Interviewer: How does an antibody grip a site where greasy tryptophans, leucines and methionines lie among acidic loops, whose charges are costly to bury without a partner? The target is a DUF1579 domain-containing protein from Micrococcales, and the binder is an antibody Fv.

The target sequence is: MSVVDHLSPMRGQWHGTNRLRLMPTDDYQASTATAAIAVTAVRFVSIAYTWSDGDAPQDGLILVGGDADSASGVWQDSWHTGPTWMTFSGGIGQDDVLRLTGSYPAESGPDWGWHIHIRPQDATITMHNLVPGQEPYQVVELALESVG

The starting design is: VH: QVQLQESGPGLVKPSETLSLTCTVSGGSISNALYYWGWIRQPPGKGLEWIGSIFYDGTTHYNPSLKSRVTISVDTSKNQFSLKMNSMTAADTAVYYCARLAIFFSLGLYSDYNLPVDYWGQGTLVTVSS VL: QSALTQPPSVSGAPGQRVAISCTGSSASSGSSSSIHWYQQLPRTAPKLLIYGNRYRPSGVPDRFSGSQSGTSASLVITGLQPEDEADYFCQSDDSSSRVIVFGTGTKVTVL

Computed backbone of the complex, before any changes:
């Protein structure tokens, strides 16, 4: 029902693998990842995670709350968003995936879409780029395994 | 997959206009992921970017060439073209058409400095009287 | 400097490490510049080798790596192979005018 309740299986400390590709035809490049997932301010879930751009350490934060049909969130990542953040809206589908939808400006043409999918049943977060007139493609996969 | 093929004359007289066309096959020119560009290489020398075009007609030109260059796109023919006026011997080069790929970390820190992920095979243009 | 400066040549024996520098300044705004690298075999068109400072397109061996620091970038080839003998060009932009700029080129010779 609430986002906090829905994401409760993901709470805790995690190790994992972050996979990144920038072009839809590229192979993924993997890095070691960690995450700390907690409830904050009663009604929000914070997902604080790490990954690497080669040898350069990177980190990010997803903060999400709301209800199954009215979720909202923000995202900042040291590499992907730099000095700014993105805002998102979305909900939880019948497949139990929390889908967050945001957009960003392109140099030419309409804004592009960026979607974050959070799957509590297998502790996986994916991010997708939506270019107008093209099929969406997955850019990021953060796959988490319990620390113990 | 995608192929780029230059066509046009290999010989141009001084002061005349060069006209080249690039035919795109194996993919659509009307694709928001790509700019389409022209790059030249004088024999035995380095690469010089001439300009790029998005399929909506938006163009960017090298300022050193801008006064005499026009790049255009014809989406119905899946082609883009280069016209360069007032050719001189210094313009003798291999001319490449190119696909420049927009790569993503959300585009927030992407500049227009796009990688060329496909090159045509190039066509030698000689400027000689 | 309006062009990207590269050494004219570098050389190494098979199995060795070579590094190619790409030096120039275009830091006017933003948090980073993207450097792309191309390999050009004799009498052929260039081929994309590295983009976005360090990312390899599918099919490029992992012995090629790129990095950037300040106004300088580097392409490193480890485990040098005979087929790596080629010209190598970097690419960046002039951030103030959105102009694509190529480096002067480096010939890699395998001894």
């Amino acid at each position: 029902m609430s986002v906090v309740d829905h994401l409760s299986p993901m709470r805790g400390q995690w190790h994992g693998t972050n996979r990144l590709r920038l072009m839809p035809t590229d192979d993924y490049q993997a890095s070691t990842a960690t995450a700390a997932i907690a409830v904050t301010a009663v009604r929000f879930v914070s997902i604080a995670y790490t990954w690497s751009d080669g040898d350069a350490p990177q980190d990010g934060l997803i903060l999400v709350g709301g209800d199954a049909d009215s979720a909202s969130g923000v995202w900042q990542d040291s590499w992907h968003t730099g000095p700014t953040w993105m805002t998102f809206s979305g909900g939880i589908g019948q497949d139990d995936v929390l889908r967050l939808t945001g957009s960003y400006p392109a140099e030419s043409g309409p804004d592009w879409g960026w979607h974050i999918h959070i799957r509590p049943q297998d502790a996986t977060i994916t991010m997708h780029n939506l270019v107008p007139g093209q099929e969406p493609y997955q850019v990021v996969e953060l796959a988490l395994e319990s620390v113990g | 997959q995608v192929q780029l093929q230059e066509s046009g004359p290999g010989l141009v007289k001084p002061s005349e206009t060069l006209s080249l066309t690039c035919t795109v096959s194996g993919g659509s020119i009307s694709n928001a992921l790509y700019y389409w560009g022209w790059i030249r290489q004088p024999p035995g020398k380095g690469l010089e970017w001439i300009g790029s075009i998005f399929y909506d007609g938006t163009t960017h030109y090298n300022p050193s060439l801008k006064s005499r260059v026009t790049i255009s796109v014809d989406t119905s023919k899946n082609q883009f073209s280069l016209k360069m006026n007032s050719m001189t011997a210094a313009d003798t080069a291999v001319y490449y058409c190119a696909r420049l790929a927009i790569f993503f970390s959300l585009g927030l820190y992407s500049d227009y400095n796009l990688p060329v992920d496909y090159w045509g095979q190039g066509t030698l243009v000689t400027v000689s009287s | 400097q309006s062009a990207l400066t590269q050494p004219p040549s570098v050389s190494g024996a098979p199995g060795q490490r070579v590094a190619i520098s790409c030096t120039g300044s275009s830091a006017s705004s933003g948090s980073s510049s993207s450097i792309h690298w191309y390999q050009q075999l004799p009498r052929t068109a260039p081929k994309l080798l590295i983009y976005g400072n360090r990312y390899r397109p599918s099919g490029v061996p992992d012995r090629f790596s790129g990095s950037q620091s300040g106004t300088s970038a580097s392409l490193v080839i480890t485990g040098l192979q005979p087929e790596d003998e080629a010209d190598y060009f970097c690419q960046s932009d002039d951030s103030s005018s959105r102009v694509i700029v190529f480096g002067t080129g480096t010939k890699v010779t395998v001894l």

Designer: Every structure and binding change here is computed, not measured. Numbering runs sequentially along each chain, without an antibody scheme.

Interviewer: Any binding benefit from tryptophan in place of heavy-chain Ala32?

Designer: None, it's a large predicted liability. This CDR-H1 alanine grazes the target's Trp112, Val131 and Pro132. Tryptophan may be too bulky there, but its modelled position is unreliable.

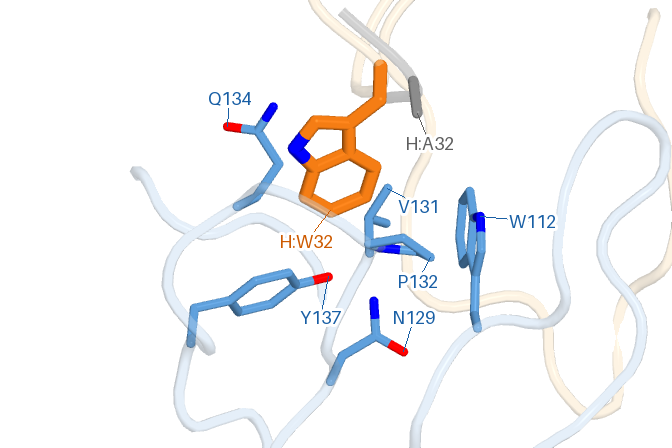
Tryptophan (orange) replaces heavy-chain Ala32 (gray), with target Trp112, Val131 and Pro132 in blue. Dashes in these pictures mark polar contacts in a single prediction; the description keeps to bonds found in a majority of the models.

Interviewer: Does valine in place of light-chain Arg54 enhance binding?

Designer: No, predicted binding is essentially unaltered. This CDR-L2 position loses a salt bridge to target Asp53 and a hydrogen bond to Gln29, while still touching Gly54. Those polar bonds may do little more than repay the cost of displacing water.

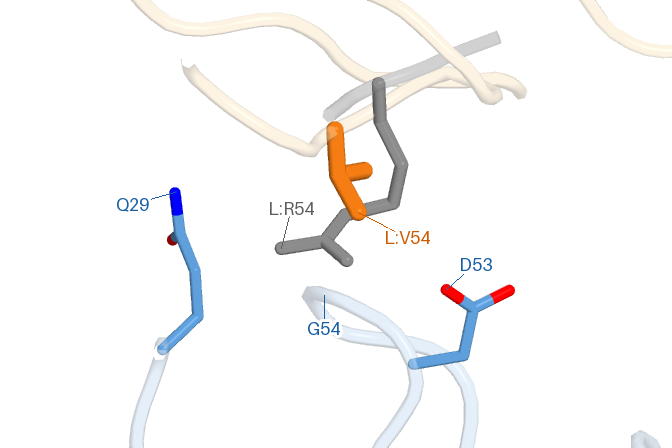
Valine replaces light-chain Arg54 near target Gln29, Asp53 and Gly54.

Interviewer: What are proline in place of heavy-chain Phe104 and glycine in place of heavy-chain Asp111 likely to do?

Designer: Likely enhance binding, the model says, so both CDR-H3 changes carry forward. Phenylalanine only skims the target, whereas proline nestles against its Leu22, Trp114, Asn129 and Val139. Heavy-chain Gly107 also gains a backbone hydrogen bond to target His80. Position 111 makes no lasting contact either way. The loop may fit better, but neither change earns separate credit.

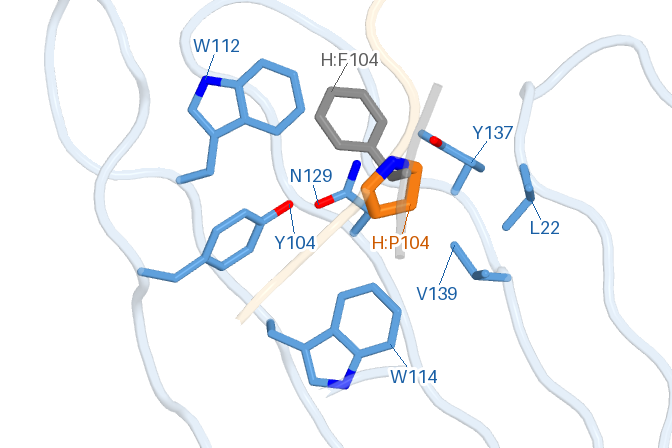
Proline replaces heavy-chain Phe104 near target Leu22, Trp114, Asn129 and Val139.

Interviewer: Take asparagine in place of heavy-chain Ser30 with threonine in place of heavy-chain Pro115. Which binds more tightly, that or the best design so far?

Designer: The best design so far, by prediction. Position 30 still grazes target Gln134, while 115, in CDR-H3, loses a faint touch on Met23. Light-chain Tyr51 loses its hydrogen bond to that methionine's backbone, and heavy-chain Tyr109 leaves target Glu107. Proline may brace the loop, though the pair can't establish that.

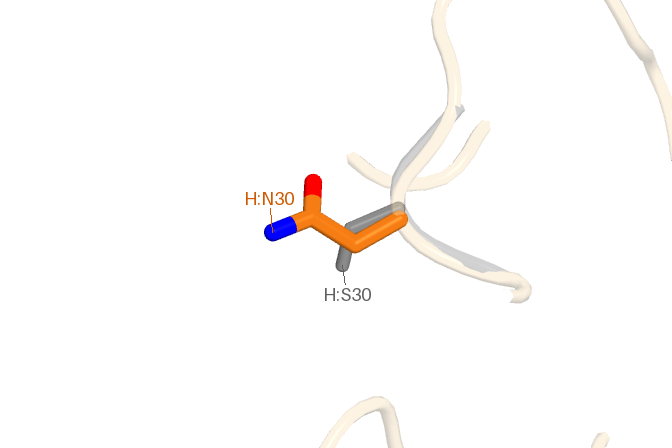
Asparagine replaces heavy-chain Ser30, with no target residue close enough to draw.

Interviewer: Judge threonine in place of heavy-chain Ser30: does binding drop?

Designer: No, it's predicted to hold steady. The faint contact with target Gln134 disappears, as does heavy-chain Tyr109's contact with target Glu107, so neither looks essential.

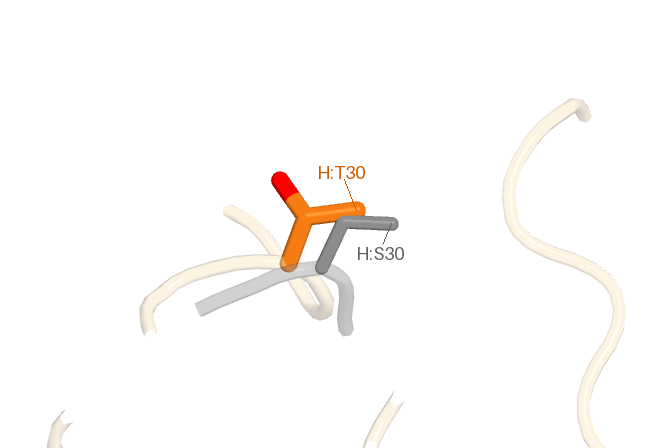
Threonine replaces heavy-chain Ser30, with no target residue within drawing range.

Interviewer: Would alanine in place of heavy-chain Asn31, plus leucine in place of heavy-chain Ala32, improve our hit?

Designer: No, a predicted setback. Leucine reaches the target's Pro110, Val131 and Pro132, but asparagine's hydrogen bond to target Gln134 is gone. That loss, crowding at 32, or both could outweigh the added nonpolar contact.

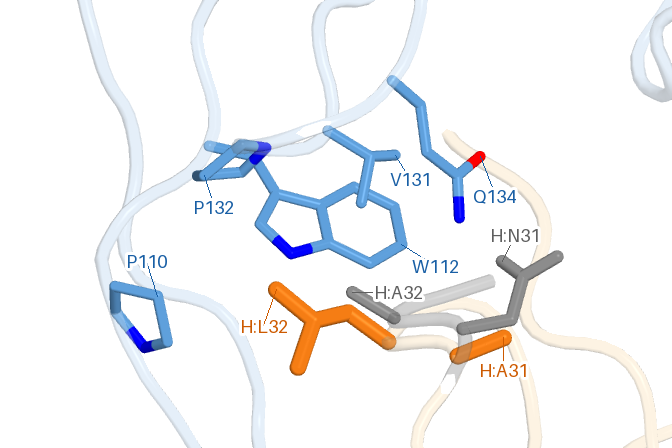
Alanine and leucine replace heavy-chain Asn31 and Ala32 near target Pro110, Val131, Pro132 and Gln134.

Interviewer: Any benefit from histidine in place of light-chain Arg54, with leucine in place of light-chain Tyr55?

Designer: None, the pair is a computed liability. Histidine trades the salt bridge with target Asp53 for a hydrogen bond. Leucine touches target Leu22 and Gln29 but lacks tyrosine's hydrogen bond to Asp53 and its contacts with Leu20 and Trp79. The target's carboxylate is plausibly left less well partnered.

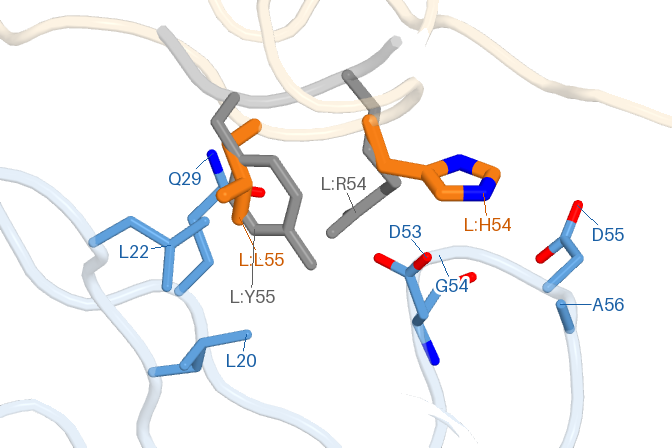
Histidine and leucine replace light-chain Arg54 and Tyr55 near target Leu22, Gln29 and Asp53.

Interviewer: Does valine in place of both heavy-chain Ala32 and Leu108 enhance binding?

Designer: No, it sharply reduces predicted binding. Val32 presses against target Val131 and Pro132, while position 108, in CDR-H3, lets go of target Pro83. Contacts with the target's Met23 and Glu107 also vanish elsewhere, suggesting a shifted fit.

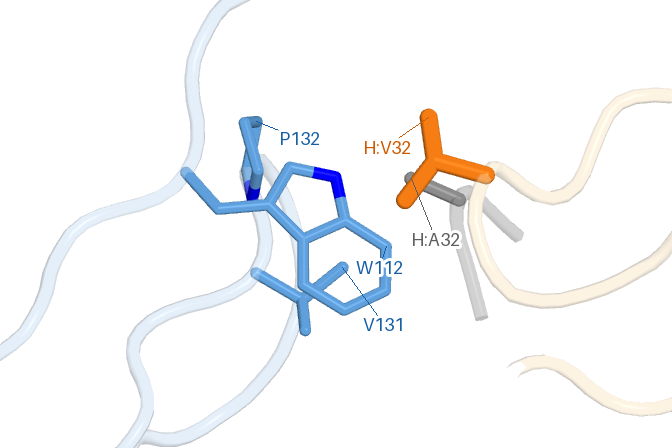
Valine replaces heavy-chain Ala32 near target Trp112, Val131 and Pro132.

Interviewer: What's valine in place of heavy-chain Leu108 likely to do alone?

Designer: Likely nothing, by prediction, although the shorter side chain again loses target Pro83. That points to heavy-chain Val32, alone or in combination, as the previous pair's problem. Its branched side chain may not fit where alanine does.

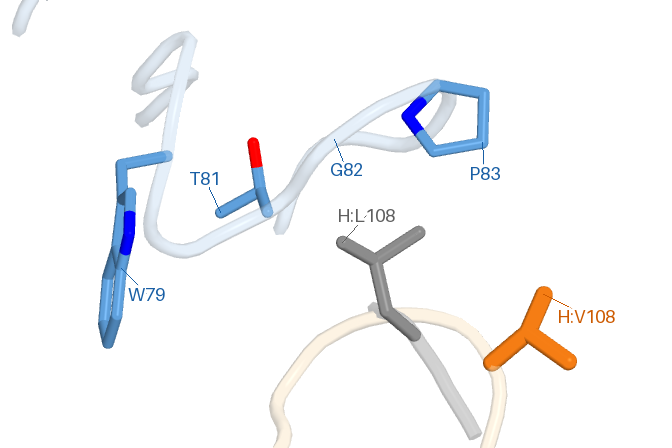
Valine replaces heavy-chain Leu108 near target Thr81, Gly82 and Pro83.

Interviewer: Compare histidine in place of heavy-chain Phe54 with the best design so far: which binds more tightly?

Designer: Neither, they look equivalent in the model. This CDR-H2 position loosens against target Ser108, and heavy-chain Tyr35 moves its hydrogen bond from that serine to target Glu107. Heavy-chain Leu33 gains contact with target Pro24 and Trp112, perhaps compensating.

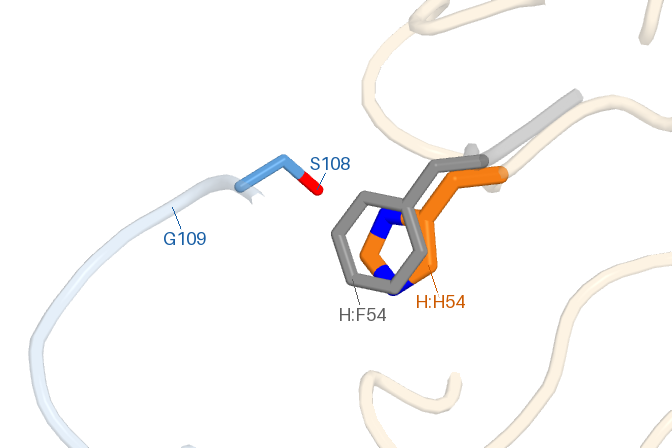
Histidine replaces heavy-chain Phe54 near target Ser108 and Gly109.

Interviewer: Judge tyrosine in place of heavy-chain Ser105: does binding drop?

Designer: No, computed binding holds steady. This CDR-H3 serine brushes target His80, while tyrosine leans on target Trp79. Added aromatic contact doesn't automatically pay.

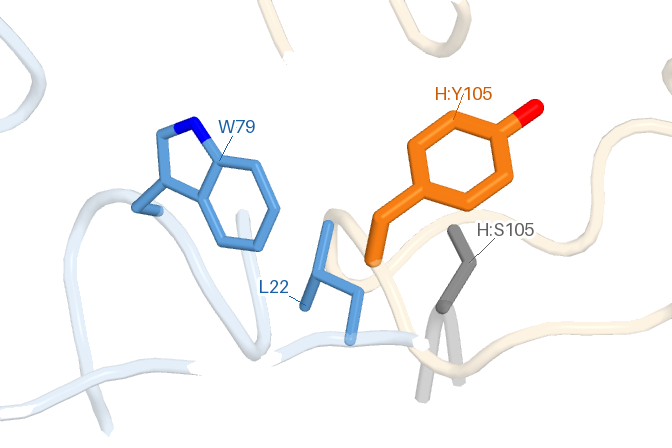
Tyrosine replaces heavy-chain Ser105 near target Leu22 and Trp79.

Interviewer: Would asparagine in place of heavy-chain Asp117 improve our hit?

Designer: No, it's predicted to be a lateral move. The CDR-H3 aspartate has no lasting target contact, and its neutral counterpart merely grazes target Met23. Heavy-chain Tyr109 again leaves target Glu107 without evident cost.

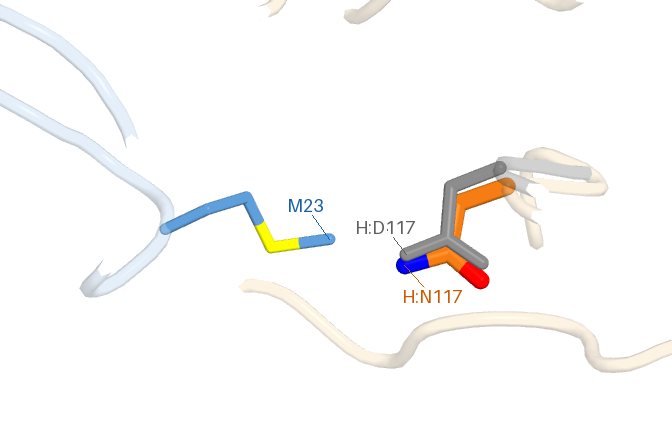
Asparagine replaces heavy-chain Asp117 near target Met23.

Interviewer: Any benefit from arginine in place of light-chain Tyr55?

Designer: Yes, a predicted benefit, and it carries forward. Arginine gives up the target's Leu20 and Trp79 but keeps Leu22, hydrogen-bonds to Gln29 and forms a salt bridge with Asp53, where tyrosine offers a hydrogen bond. Its long stem and positive tip seem suited to this greasy and acidic patch. Elsewhere, light-chain Ser31 gains hydrogen bonds to the backbone of target Trp79 and His80, while some contacts with Met23 go.

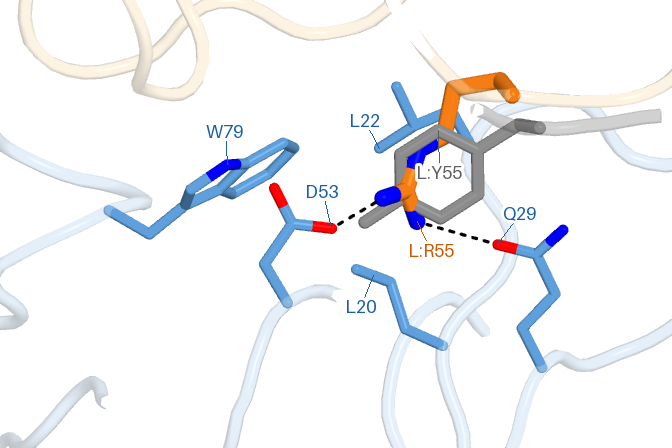
Arginine replaces light-chain Tyr55 near target Leu22, Gln29 and Asp53.

Interviewer: Does alanine in place of heavy-chain Gly111 enhance binding?

Designer: No, it reduces modelled binding. Alanine meets target Glu107 more fully than glycine does, but light-chain Ser31 loses its packing against target His80. The loop may need glycine's backbone freedom.

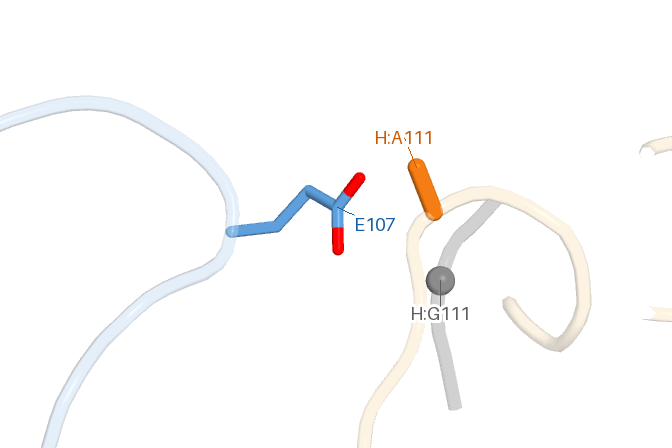
Alanine replaces heavy-chain Gly111 near target Glu107.

Interviewer: What's threonine in place of heavy-chain Ser110 likely to do?

Designer: It's expected to enhance binding, and it joins the best design so far. Serine has no lasting target contact and threonine only brushes target Glu107, so the contacts don't explain the gain.

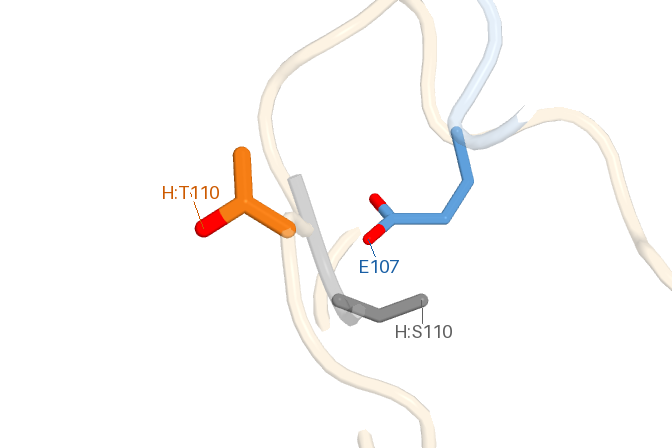
Threonine replaces heavy-chain Ser110 near target Glu107.

Interviewer: Take asparagine in place of heavy-chain Leu106 with aspartate in place of light-chain Ser58. Does that or the best design so far bind more tightly?

Designer: The best design so far, in the prediction. Leucine sits among the target's Trp75, His80, Met86, Tyr104 and Trp114. Polar asparagine abandons that pocket for target Trp79, and neighbouring loop contacts rearrange. Meanwhile, a serine resting against target Asp26 becomes a negative charge near Asp27. Either change could hurt.

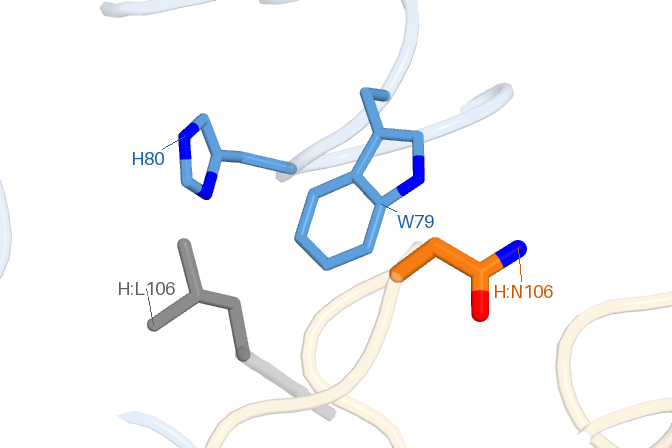
Asparagine replaces heavy-chain Leu106 near target Trp79 and His80, with the old binder overlaid on the new pose.

Interviewer: Judge tryptophan in place of heavy-chain Ile102, with isoleucine in place of heavy-chain Leu106: does binding drop?

Designer: Yes, predicted binding drops steeply. Tryptophan keeps the contact with target Trp112 and adds Tyr104, but Ile106 leaves the pocket, only grazing target His80. Light-chain Ser31 also loses its hold on target Trp79. Isoleucine's different branching may fit poorly, or tryptophan's bulk may displace the loop.

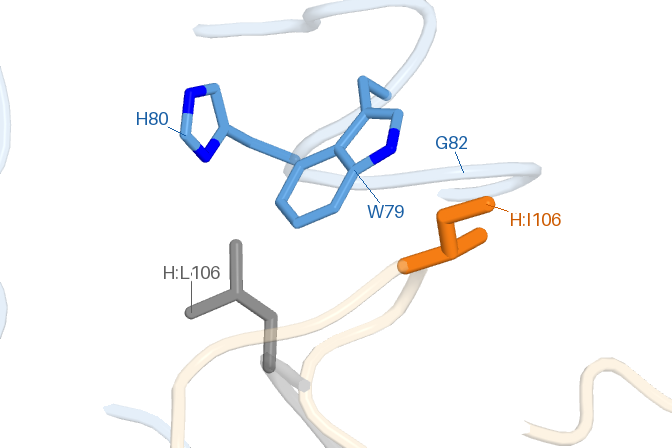
Isoleucine replaces heavy-chain Leu106 near target Trp79, His80 and Gly82, with the old binder overlaid on the new pose.

Interviewer: Which design comes out best overall?

Designer: The one combining heavy-chain Pro104, Thr110 and Gly111 with light-chain Arg55. It's predicted to bind far better than the start, with a confidently modelled interface.

Its sequence is: VH: QVQLQESGPGLVKPSETLSLTCTVSGGSISNALYYWGWIRQPPGKGLEWIGSIFYDGTTHYNPSLKSRVTISVDTSKNQFSLKMNSMTAADTAVYYCARLAIFPSLGLYTGYNLPVDYWGQGTLVTVSS VL: QSALTQPPSVSGAPGQRVAISCTGSSASSGSSSSIHWYQQLPRTAPKLLIYGNRRRPSGVPDRFSGSQSGTSASLVITGLQPEDEADYFCQSDDSSSRVIVFGTGTKVTVL

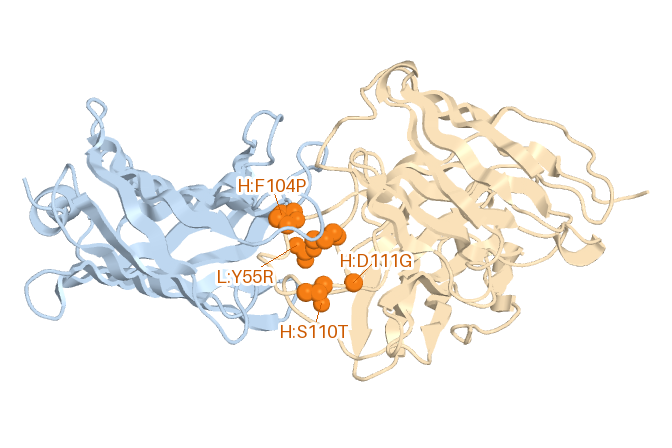
The final complex shows the target in pale blue, the binder in pale orange and the changed side chains as orange spheres.

Interviewer: So what does this target want from a binder?

Designer: The predictions favor a nonpolar CDR-H3 of the proper shape. Heavy-chain Leu106 fills the aromatic pocket, Ile102 meets target Trp112, Phe103 covers target Leu22 and Met23, and compact Pro104 lies against target Trp114. Further along that loop, they prefer threonine at 110 and glycine at 111.

On the light chain, they favor positive charge facing target Asp53, especially Arg55, alongside hydrogen bonds from Ser31 to the target's backbone and from Tyr51 to target Asp26.

They argue against enlarging heavy-chain Ala32 or Gly111. Less certainly, because those changes come paired, they discourage replacing heavy-chain Asn31, Leu106 or Pro115, enlarging heavy-chain Ile102, stripping polar partners from target Asp53, or putting negative charge beside target Asp27.